The target is a Nif11 domain-containing protein from Gimesia.

Target sequence: MNAPDTVRVLALLLHNQSLRDQLRTNPAAFIAAQELSDEAAQVIASLDCDQLDRQAEALLSKRRFQVAQIIPQTWHSLGPAASQQFQNYVEQTTWPESHQKHERDALRFCDYLQRQHIPGYRKSEHNWLKFRLRKCWFRIHWVTDLVIDQRRFCGIQVFGRNPSGAPVKRAFCLRRAPETE

Starting nanobody, numbered sequentially along the chain: EVQLVESGGGLVQPGGSLTLSCAASGFTLSGKIVAWYRQAPGKKRELVAGIETSDGTDYMDSVKGRFTISRDNAKNSVYLQMNSLRAEDTAVYYCATKIYIYTGGGSYDDYTDLWGQGTLVTVSS

Here is the predicted structure of the unmutated complex.
Amino acid sequence: MNAPDTVRVLALLLHNQSLRDQLRTNPAAFIAAQELSDEAAQVIASLDCDQLDRQAEALLSKRRFQVAQIIPQTWHSLGPAASQQFQNYVEQTTWPESHQKHERDALRFCDYLQRQHIPGYRKSEHNWLKFRLRKCWFRIHWVTDLVIDQRRFCGIQVFGRNPSGAPVKRAFCLRRAPETE
Amino acid sequence: EVQLVESGGGLVQPGGSLTLSCAASGFTLSGKIVAWYRQAPGKKRELVAGIETSDGTDYMDSVKGRFTISRDNAKNSVYLQMNSLRAEDTAVYYCATKIYIYTGGGSYDDYTDLWGQGTLVTVSS
């Protein structure tokens, strides 16, 4: 009842800067829109918006850094836009709650970048995430976005599993890719 | 040969400051994700601070407000400014980044972690 309402609204606020801005600017209007019990409304009304912003940024920062480490070529290719694109993605999706949540977060971010046609999306990293998170034995992909020493190559990715079941990958650069975006 | 070299560690009293540096040779740090880790005796190595390609930063909770990570591309280096040092900050500090291994002959392997040799920070009165 009031605890689920409070938790629901806190989760929305922590993931959405626009909603935090609304709470800061006009708290009464924000609270009225959330259909809260009187007890939950009082809890939300008592929030320190500066502290809430700090908590939200800390969560976003940790989440962002974890994803960057999982898809470093995509992150590099996005360049200065990476943090803003990730924040846009976060505001449109819910936090993954299951096993391998950072890998799933990275996969969902790649799905977002693909859907939005954002320049810098790296299919080769997206393919690897899909393989790691699925129960597949073997995959081969043709790709045009393999990067070695700042040059792009066309080649194949080969994914498999070692005897322990852990996923492994190799890539073979077969020829230079045309200069494209 | 590619390497990372940490420097700037030493003995300091509680409340003091140190600046650690991590210099890359054989490759550029520009556009790379770089992190500082630390390992105290008998403990697991833990992430202290990280800087990603757009200079966004992340810090472990116990060092926020005291430590600052920064990048200087002209010097091919990353720095960790440590202020208000405490005894619990005593550890060997490492910088790390990811690099590709290229095996030649039209094939390559995965990213690998590249680590420095470490620099000791001791906070003691």
């Amino acid at each position: 009842m009031n605890a689920p309402d409070t938790v629901r609204v806190l989760a929305l606020l922590l993931h959405n800067q626009s909603l935090r801005d609304q709470l800061r600017t006009n708290p009464a209007a924000f609270i009225a829109a959330q259909e809260l019990s009187d007890e939950a409304a009082q809890v939300i009304a008592s929030l320190d918006c500066d502290q809430l912003d700090r908590q939200a940024e800390a969560l976003l920062s940790k989440r962002r850094f974890q994803v960057a480490q999982i898809i470093p070529q995509t992150w590099h290719s996005l360049g200065p836009a990476a943090s803003q694109q990730f924040q846009n993605y976060v505001e449109q999706t819910t936090w993954p709650e299951s096993h391998q949540k950072h890998e799933r977060d990275a996969l969902r971010f790649c799905d977002y970048l693909q859907r939005q046609h954002i320049p810098g999306y790296r299919k080769s990293e997206h393919n690897w995430l899909k393989f790691r998170l699925r129960k597949c034995w073997f995959r081969i992909h043709w790709v045009t976005d393999l990067v070695i020493d700042q040059r792009r190559f066309c080649g194949i990715q080969v994914f498999g599993r070692n005897p322990s079941g852990a996923p492994v990958k190799r890539a073979f650069c077969l020829r230079r890719a045309p200069e494209t975006e | 040969e590619v390497q990372l070299v940490e420097s700037g560690g030493g003995l300091v009293q509680p409340g003091g400051s140190l600046t650690l540096s991590c210099a890359a040779s054989g490759f550029t740090l520009s556009g790379k994700i770089v992190a500082w880790y630390r390992q105290a005796p008998g403990k697991k190595r833990e992430l202290v601070a990280g800087i990603e390609t757009s200079d966004g930063t992340d810090y472990m909770d116990s060092v926020k407000g005291r430590f600052t990570i920064s990048r200087d591309n002209a010097k091919n280096s990353v720095y960790l400014q440590m202020n208000s040092l405490r005894a619990e900050d005593t550890a060997v500090y490492y910088c790390a980044t990811k690099i590709y291994i290229y095996t030649g002959g039209g094939s390559y392997d995965d990213y690998t972690d590249l680590w420095g040799q470490g620099t000791l920070v001791t906070v003691s009165s």

Nothing here is measured in a binding experiment; all structures and outcomes are computed predictions.

The first variant combines Y59→H in the binder's CDR2 with S107→G in CDR3. The backbone of Y59 hydrogen-bonds to target K62, and S107 rests against target F172. The prediction reads as a non-event for binding, so the starting design remains the template, the best design so far and the one to be edited next. H59 only grazes K62, and G107 only grazes target R170, A171 and F172, suggesting that neither original contact contributes much.

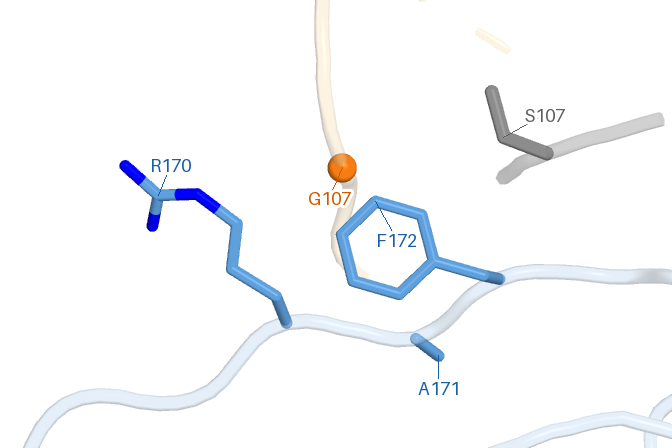
S107→G beside target R170, A171 and F172, with the old side chain in gray, the new residue in orange and target residues in blue. Each close-up shows one of several predicted models, with close polar atoms joined by dashes; a bond that most other predictions lack is treated as absent in the text.

Y111→D replaces a CDR3 tyrosine that lies against target P72 and Q73 and hydrogen-bonds to Q73 and E125. For this variant, predicted binding deteriorates sharply. The binder can no longer be placed reliably, so no new contacts can be assigned. A short carboxylate probably cannot cover the surface that the ring occupies, and it may be repelled by E125.

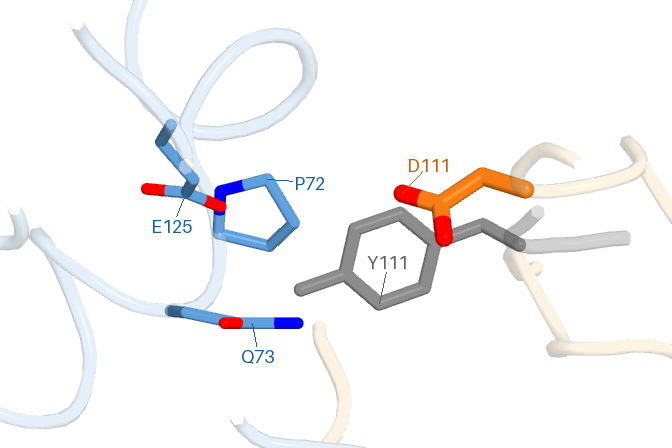
Y111→D with target P72, Q73 and E125.

T53→S removes a methyl group from a CDR2 threonine that contacts target W75 and H76 and hydrogen-bonds to the W75 backbone. Adding this edit is expected to make binding tighter, and the variant becomes the template. S53 retains only the H76 contact, while binder Y108 loses its packing against target A171. These contacts do not explain the gain.

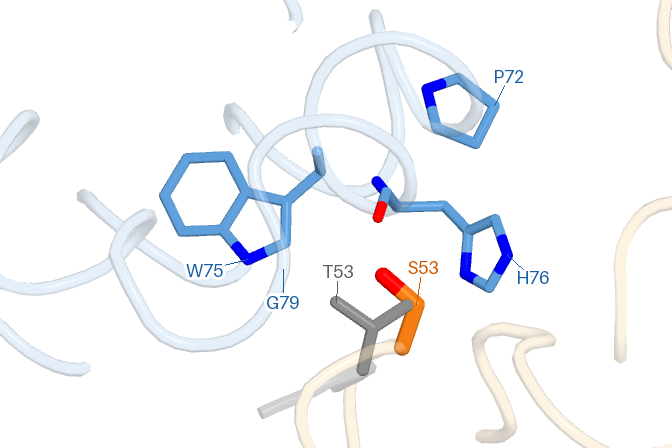
T53→S among target P72, W75, H76 and G79.

Two edits are next made together, D58→E and Y111→D. In CDR2, D58 hydrogen-bonds to target S61 and touches K62 and F65, while binder Y111 lies against target P72 and Q73. The predicted outcome is a gain of affinity, and both edits join S53 in the template. E58 keeps the old contacts and adds a salt bridge to K62, plausibly through its longer reach. D111 finds different partners, hydrogen-bonding to target W128 and lying against K169, whose charge complements its own. Binder T103, S107 and D109 gain contacts along target K169 and R170, although binder T57 and Y59 lose their backbone hydrogen bonds to the target. Neither edit can be credited alone, but the effect of Y111→D evidently depends on its context, which now includes S53 and E58.

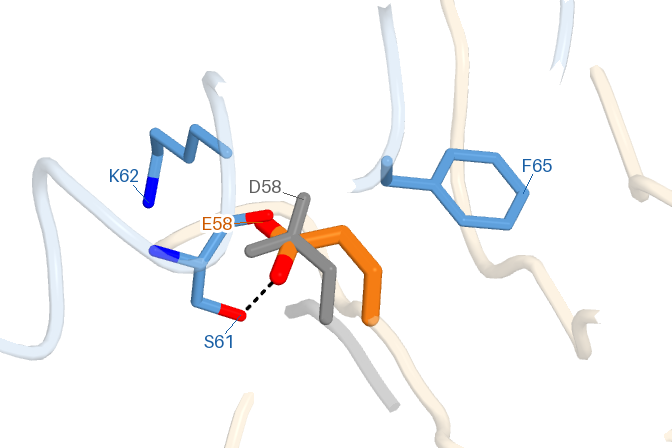
D58→E beside target S61, K62 and F65.

In CDR1, I33→E changes an isoleucine seated against the helical target residues F65, A68, Q69 and P72. The computed outcome for binding is a steep decline. No dependable pose emerges, most likely because the edit would bury a charge against a largely nonpolar patch.

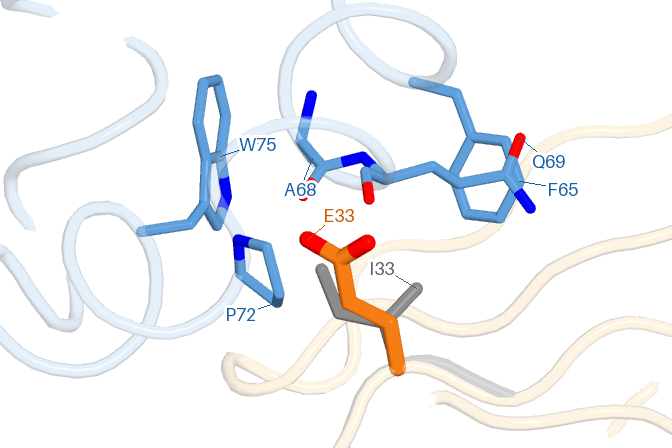
I33→E with target F65, A68, Q69, P72 and W75.

S53→Y and S54→I enlarge adjacent CDR2 serines. S53 touches target H76 and hydrogen-bonds to its backbone, and S54 bonds to the backbone of target G79. Relative to the template, the pair weakens the modelled association. Y53 still touches H76 and I54 meets target G79 and P80, but both hydrogen bonds disappear, as does the contact of binder E52 with target F65. Small polar side chains seem better suited to these backbone groups, though the two edits are not separated here.

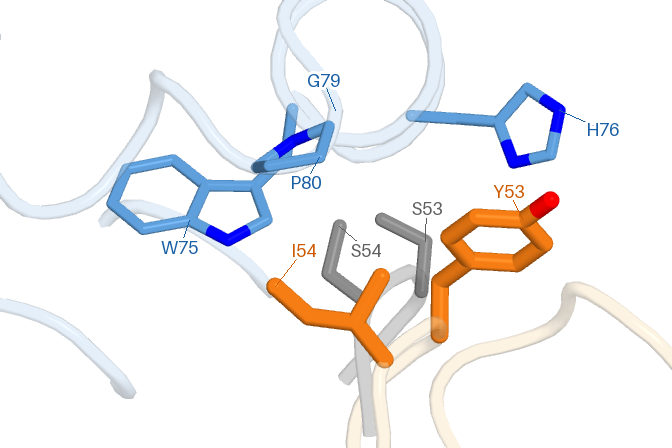
S53→Y and S54→I near target W75, H76, G79 and P80.

S107→G is now tried alone, removing a side chain that touches target R170 and F172. On the evidence of the prediction, it makes little difference to binding, and the template keeps its serine. G107 merely brushes target A171 and F172, so the serine's contacts again appear dispensable.

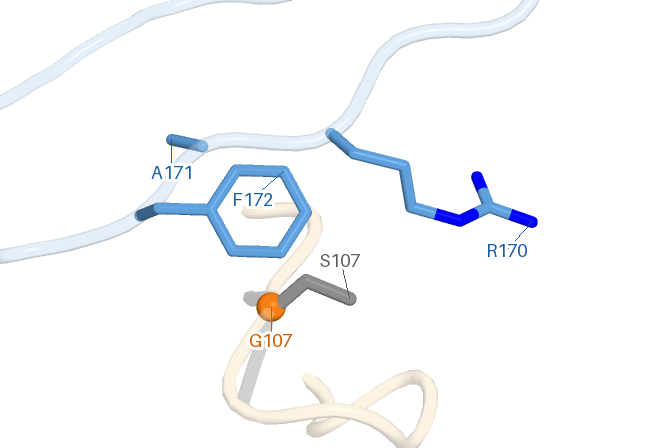
S107→G beside target R170, A171 and F172.

S54→E puts an acid in place of the serine that hydrogen-bonds to the backbone of target G79. For this variant, binding is predicted to deteriorate. E54 touches G79 and hydrogen-bonds to target H76 instead, while binder A35 and D109 lose contact with target F65 and K169, respectively. Both replacements of S54 give up the G79 bond, which suggests that a short hydroxyl has the geometry this loop needs.

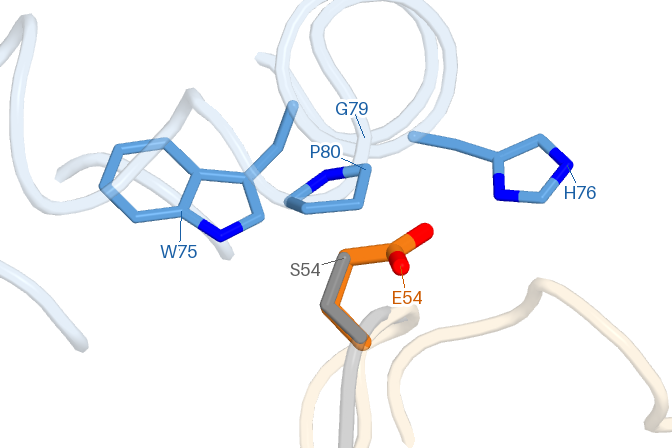
S54→E near target W75, H76, G79 and P80.

Y108→M alters a CDR3 residue that lies against target I148 and C173 and pairs, backbone to backbone, with A171. The predicted outcome is a loss of affinity. M108 preserves that hydrogen bond and touches I148 and A171, but no longer reaches C173. Nearby contacts rearrange, with binder T103 and S107 both leaving target R170. A broad, rigid ring may hold the loop against these strands better than flexible methionine does.

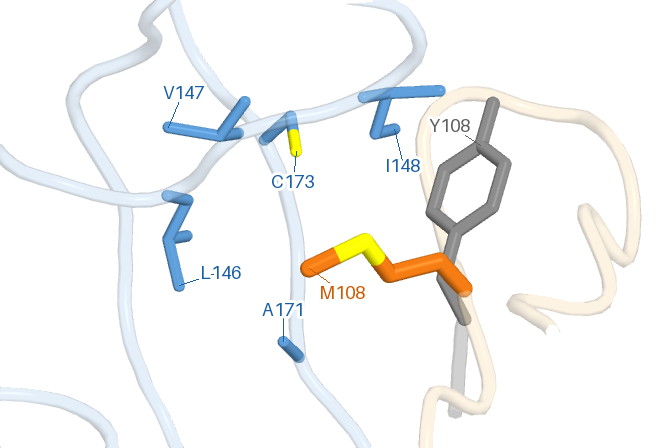
Y108→M among target L146, V147, I148, A171 and C173.

E52→R and Y100→W alter a CDR2 glutamate lying against target F65 and W75 and a CDR3 tyrosine lying against target I148. Adding both is expected to make binding far weaker. The complex is too uncertain for its contacts to be read. Arginine's length and reversed charge could disrupt the fit of CDR2, but this variant alone cannot assign the loss to either edit.

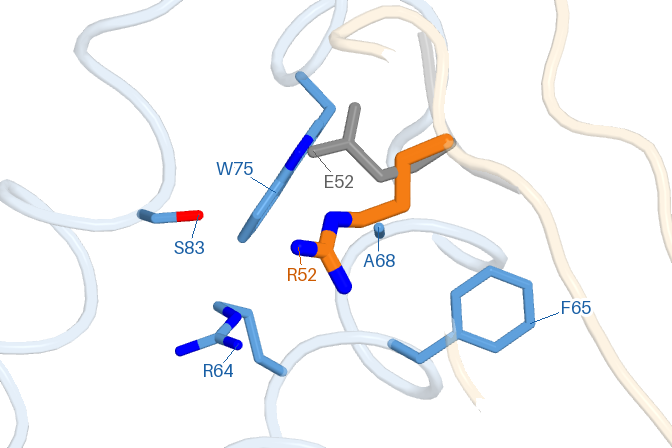
E52→R with target R64, F65, A68, W75 and S83.

Two changes are made within CDR3, S107→A and D111→K. S107 touches target R170 and F172, and D111 hydrogen-bonds to target W128 while resting against K169. The computed outcome is a large decline in binding. A107 still touches F172, but K111 finds no stable partner, and binder D110 loses its hydrogen bond to target Q73. Since position 107 tolerates glycine, the likelier cause is the positive charge placed beside target K169, although alanine is not tested alone.

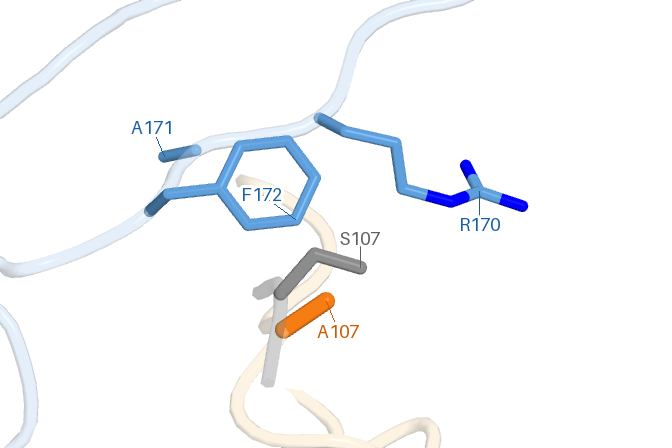
S107→A beside target R170, A171 and F172.

I33→Q introduces a neutral amide where isoleucine contacts target F65, A68, Q69 and P72. Relative to the template, it greatly weakens the predicted association. As with glutamate, the binder has no reliable placement. Charge alone therefore cannot account for both results, and the patch more probably requires a hydrophobic partner.

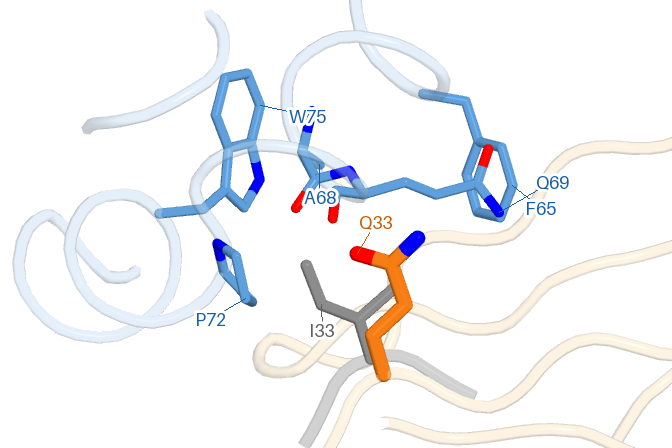
I33→Q with target F65, A68, Q69, P72 and W75.

S107→D places a carboxylate where serine meets target R170 and F172. The prediction amounts to a heavy loss for binding. D107 forms no salt bridge with R170 and only skims target A171 and F172, while binder A35, T103 and D109 lose contacts. Because glycine gives up the serine's contacts without penalty, the harm probably comes from the acid itself, which may be costly to desolvate beside F172 or repelled by the binder's own D109, D110 and D111.

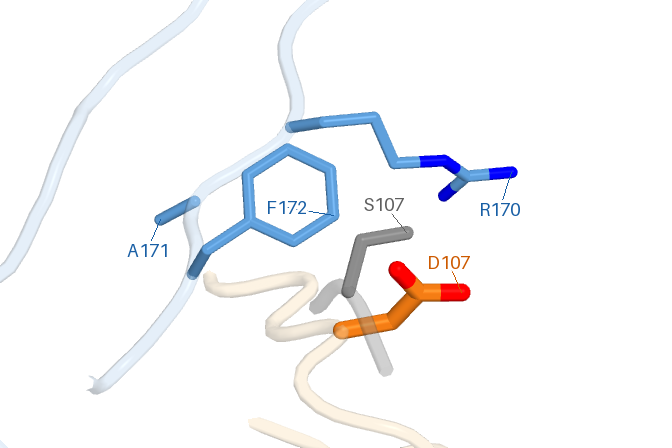
S107→D beside target R170, A171 and F172.

D109→K reverses the charge of a CDR3 residue that lies against target K169. For this variant, modelled binding worsens. K109 touches target R170 instead, binder T103 and S107 lose their contacts with that arginine, and binder D110 loses its bond to target Q73. A lysine is presumably a poor match for this basic stretch of strand.

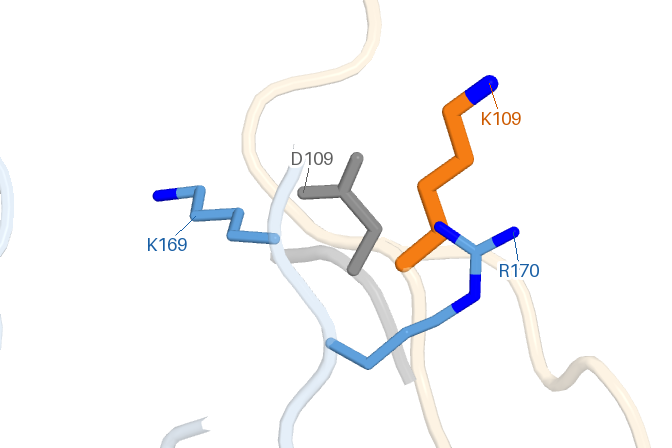
D109→K with target K169 and R170.

Y100→W is tried by itself, enlarging the ring that rests on target I148. The predicted outcome is a gain of affinity, and the edit enters the template. W100 keeps the I148 contact and extends to target D149, so the benefit plausibly comes from the larger surface of the indole. The result also points to E52→R as the main source of the loss when the two are combined.

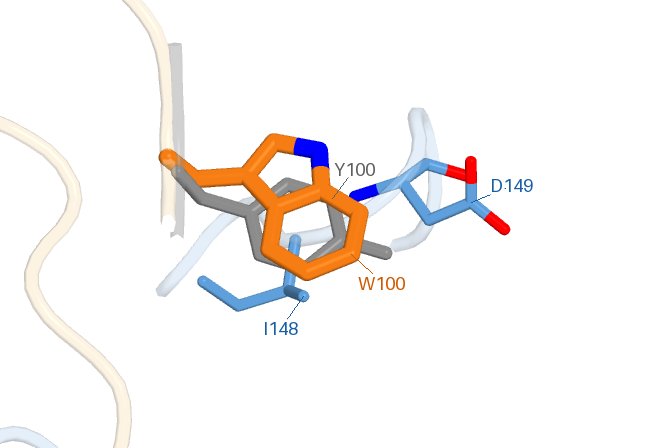
Y100→W with target I148 and D149.

G50→Y and S107→E change a CDR2 glycine in marginal contact with target F65 and the serine beside target R170 and F172. Adding them is expected to make binding much weaker. No trustworthy pose is obtained, and either edit could be responsible: tyrosine may not fit beside F65, and glutamate repeats the charge that is unfavorable in S107→D.

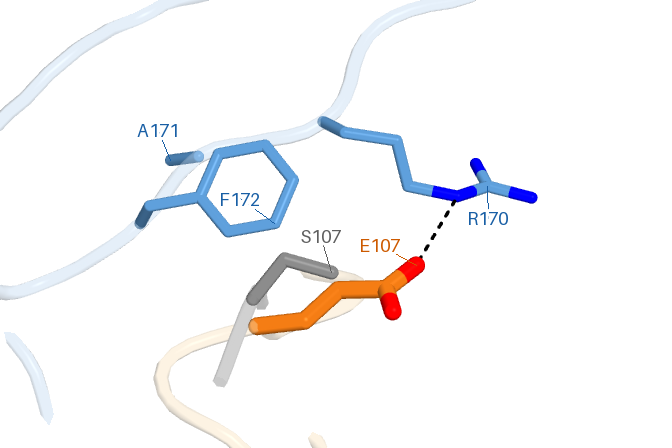
S107→E beside target R170, A171 and F172.

With D111→T, a neutral side chain replaces the aspartate that hydrogen-bonds to target W128 and touches K169. The modelled outcome for binding is a decline. T111 stays against K169 but loses the W128 bond. Taken with the lysine variant, this suggests that the site, in its present arrangement, prefers a carboxylate that can accept the indole's hydrogen bond and offset the nearby positive charge.

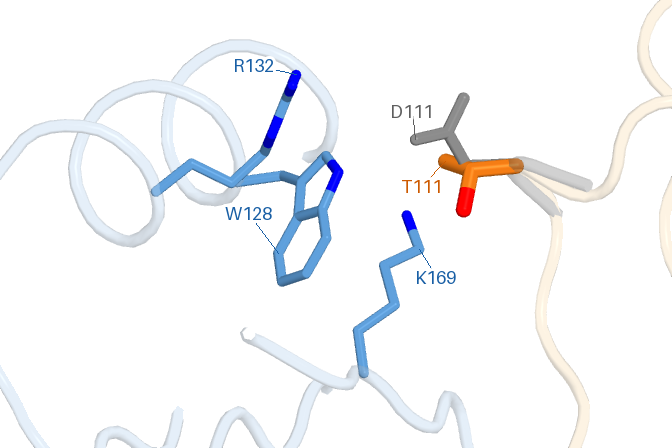
D111→T with target W128, R132 and K169.

E58→H replaces the CDR2 glutamate that hydrogen-bonds to target S61 and lies along S61, K62 and F65. Relative to the template, it leaves the predicted association about the same and is not carried forward. H58 reproduces those contacts. Elsewhere, binder E52 gains a salt bridge with target R64 as binder D61 loses one with K62. Hydrogen bonding and fit may therefore matter more at position 58 than negative charge.

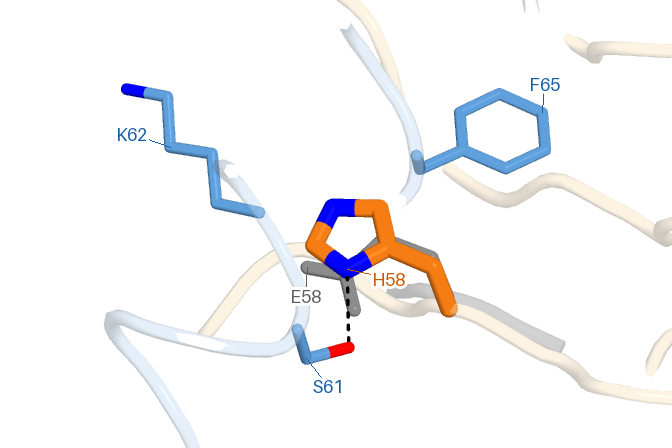
E58→H beside target S61, K62 and F65.

The best design overall carries T53→S, D58→E, Y100→W and Y111→D. Its interface is modelled with confidence, and it is predicted to bind far better than the starting nanobody.

Final sequence: EVQLVESGGGLVQPGGSLTLSCAASGFTLSGKIVAWYRQAPGKKRELVAGIESSDGTEYMDSVKGRFTISRDNAKNSVYLQMNSLRAEDTAVYYCATKIWIYTGGGSYDDDTDLWGQGTLVTVSS

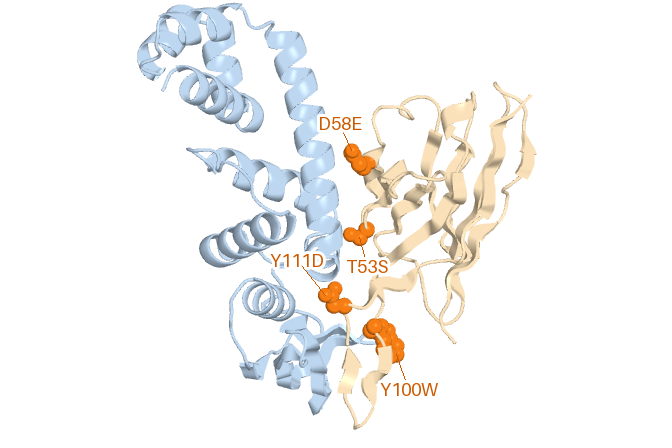
The whole final complex, with the target in pale blue, the binder in pale orange and the side chains that differ from the start as orange spheres.

The predictions favor a binder that engages both the target's helical surface and its strands. On the helical side, target F65, A68, P72 and W75 call for a hydrophobic residue at binder position 33, where isoleucine is strongly preferred to glutamate or glutamine. In CDR2, serines at 53 and 54 suit target H76 and the G79 backbone, and either glutamate or histidine at 58 supplies a hydrogen bond to target S61. Binder G50 and E52 are best retained, although the evidence against tyrosine and arginine there comes only from paired edits.

Along the strands, the predictions favor aromatic CDR3 residues over target I148, with tryptophan at 100 and tyrosine at 108, whose backbone pairs with target A171. They also favor aspartates at binder 109 and 111 beside target K169, with the caveat that D111 succeeds only in designs that also carry S53 and E58. Binder position 107 is best kept small and neutral, as serine or glycine. The main things to avoid are polarity at 33, bulk at 53 and 54, an acid at 107, and positive charge at 109 or 111.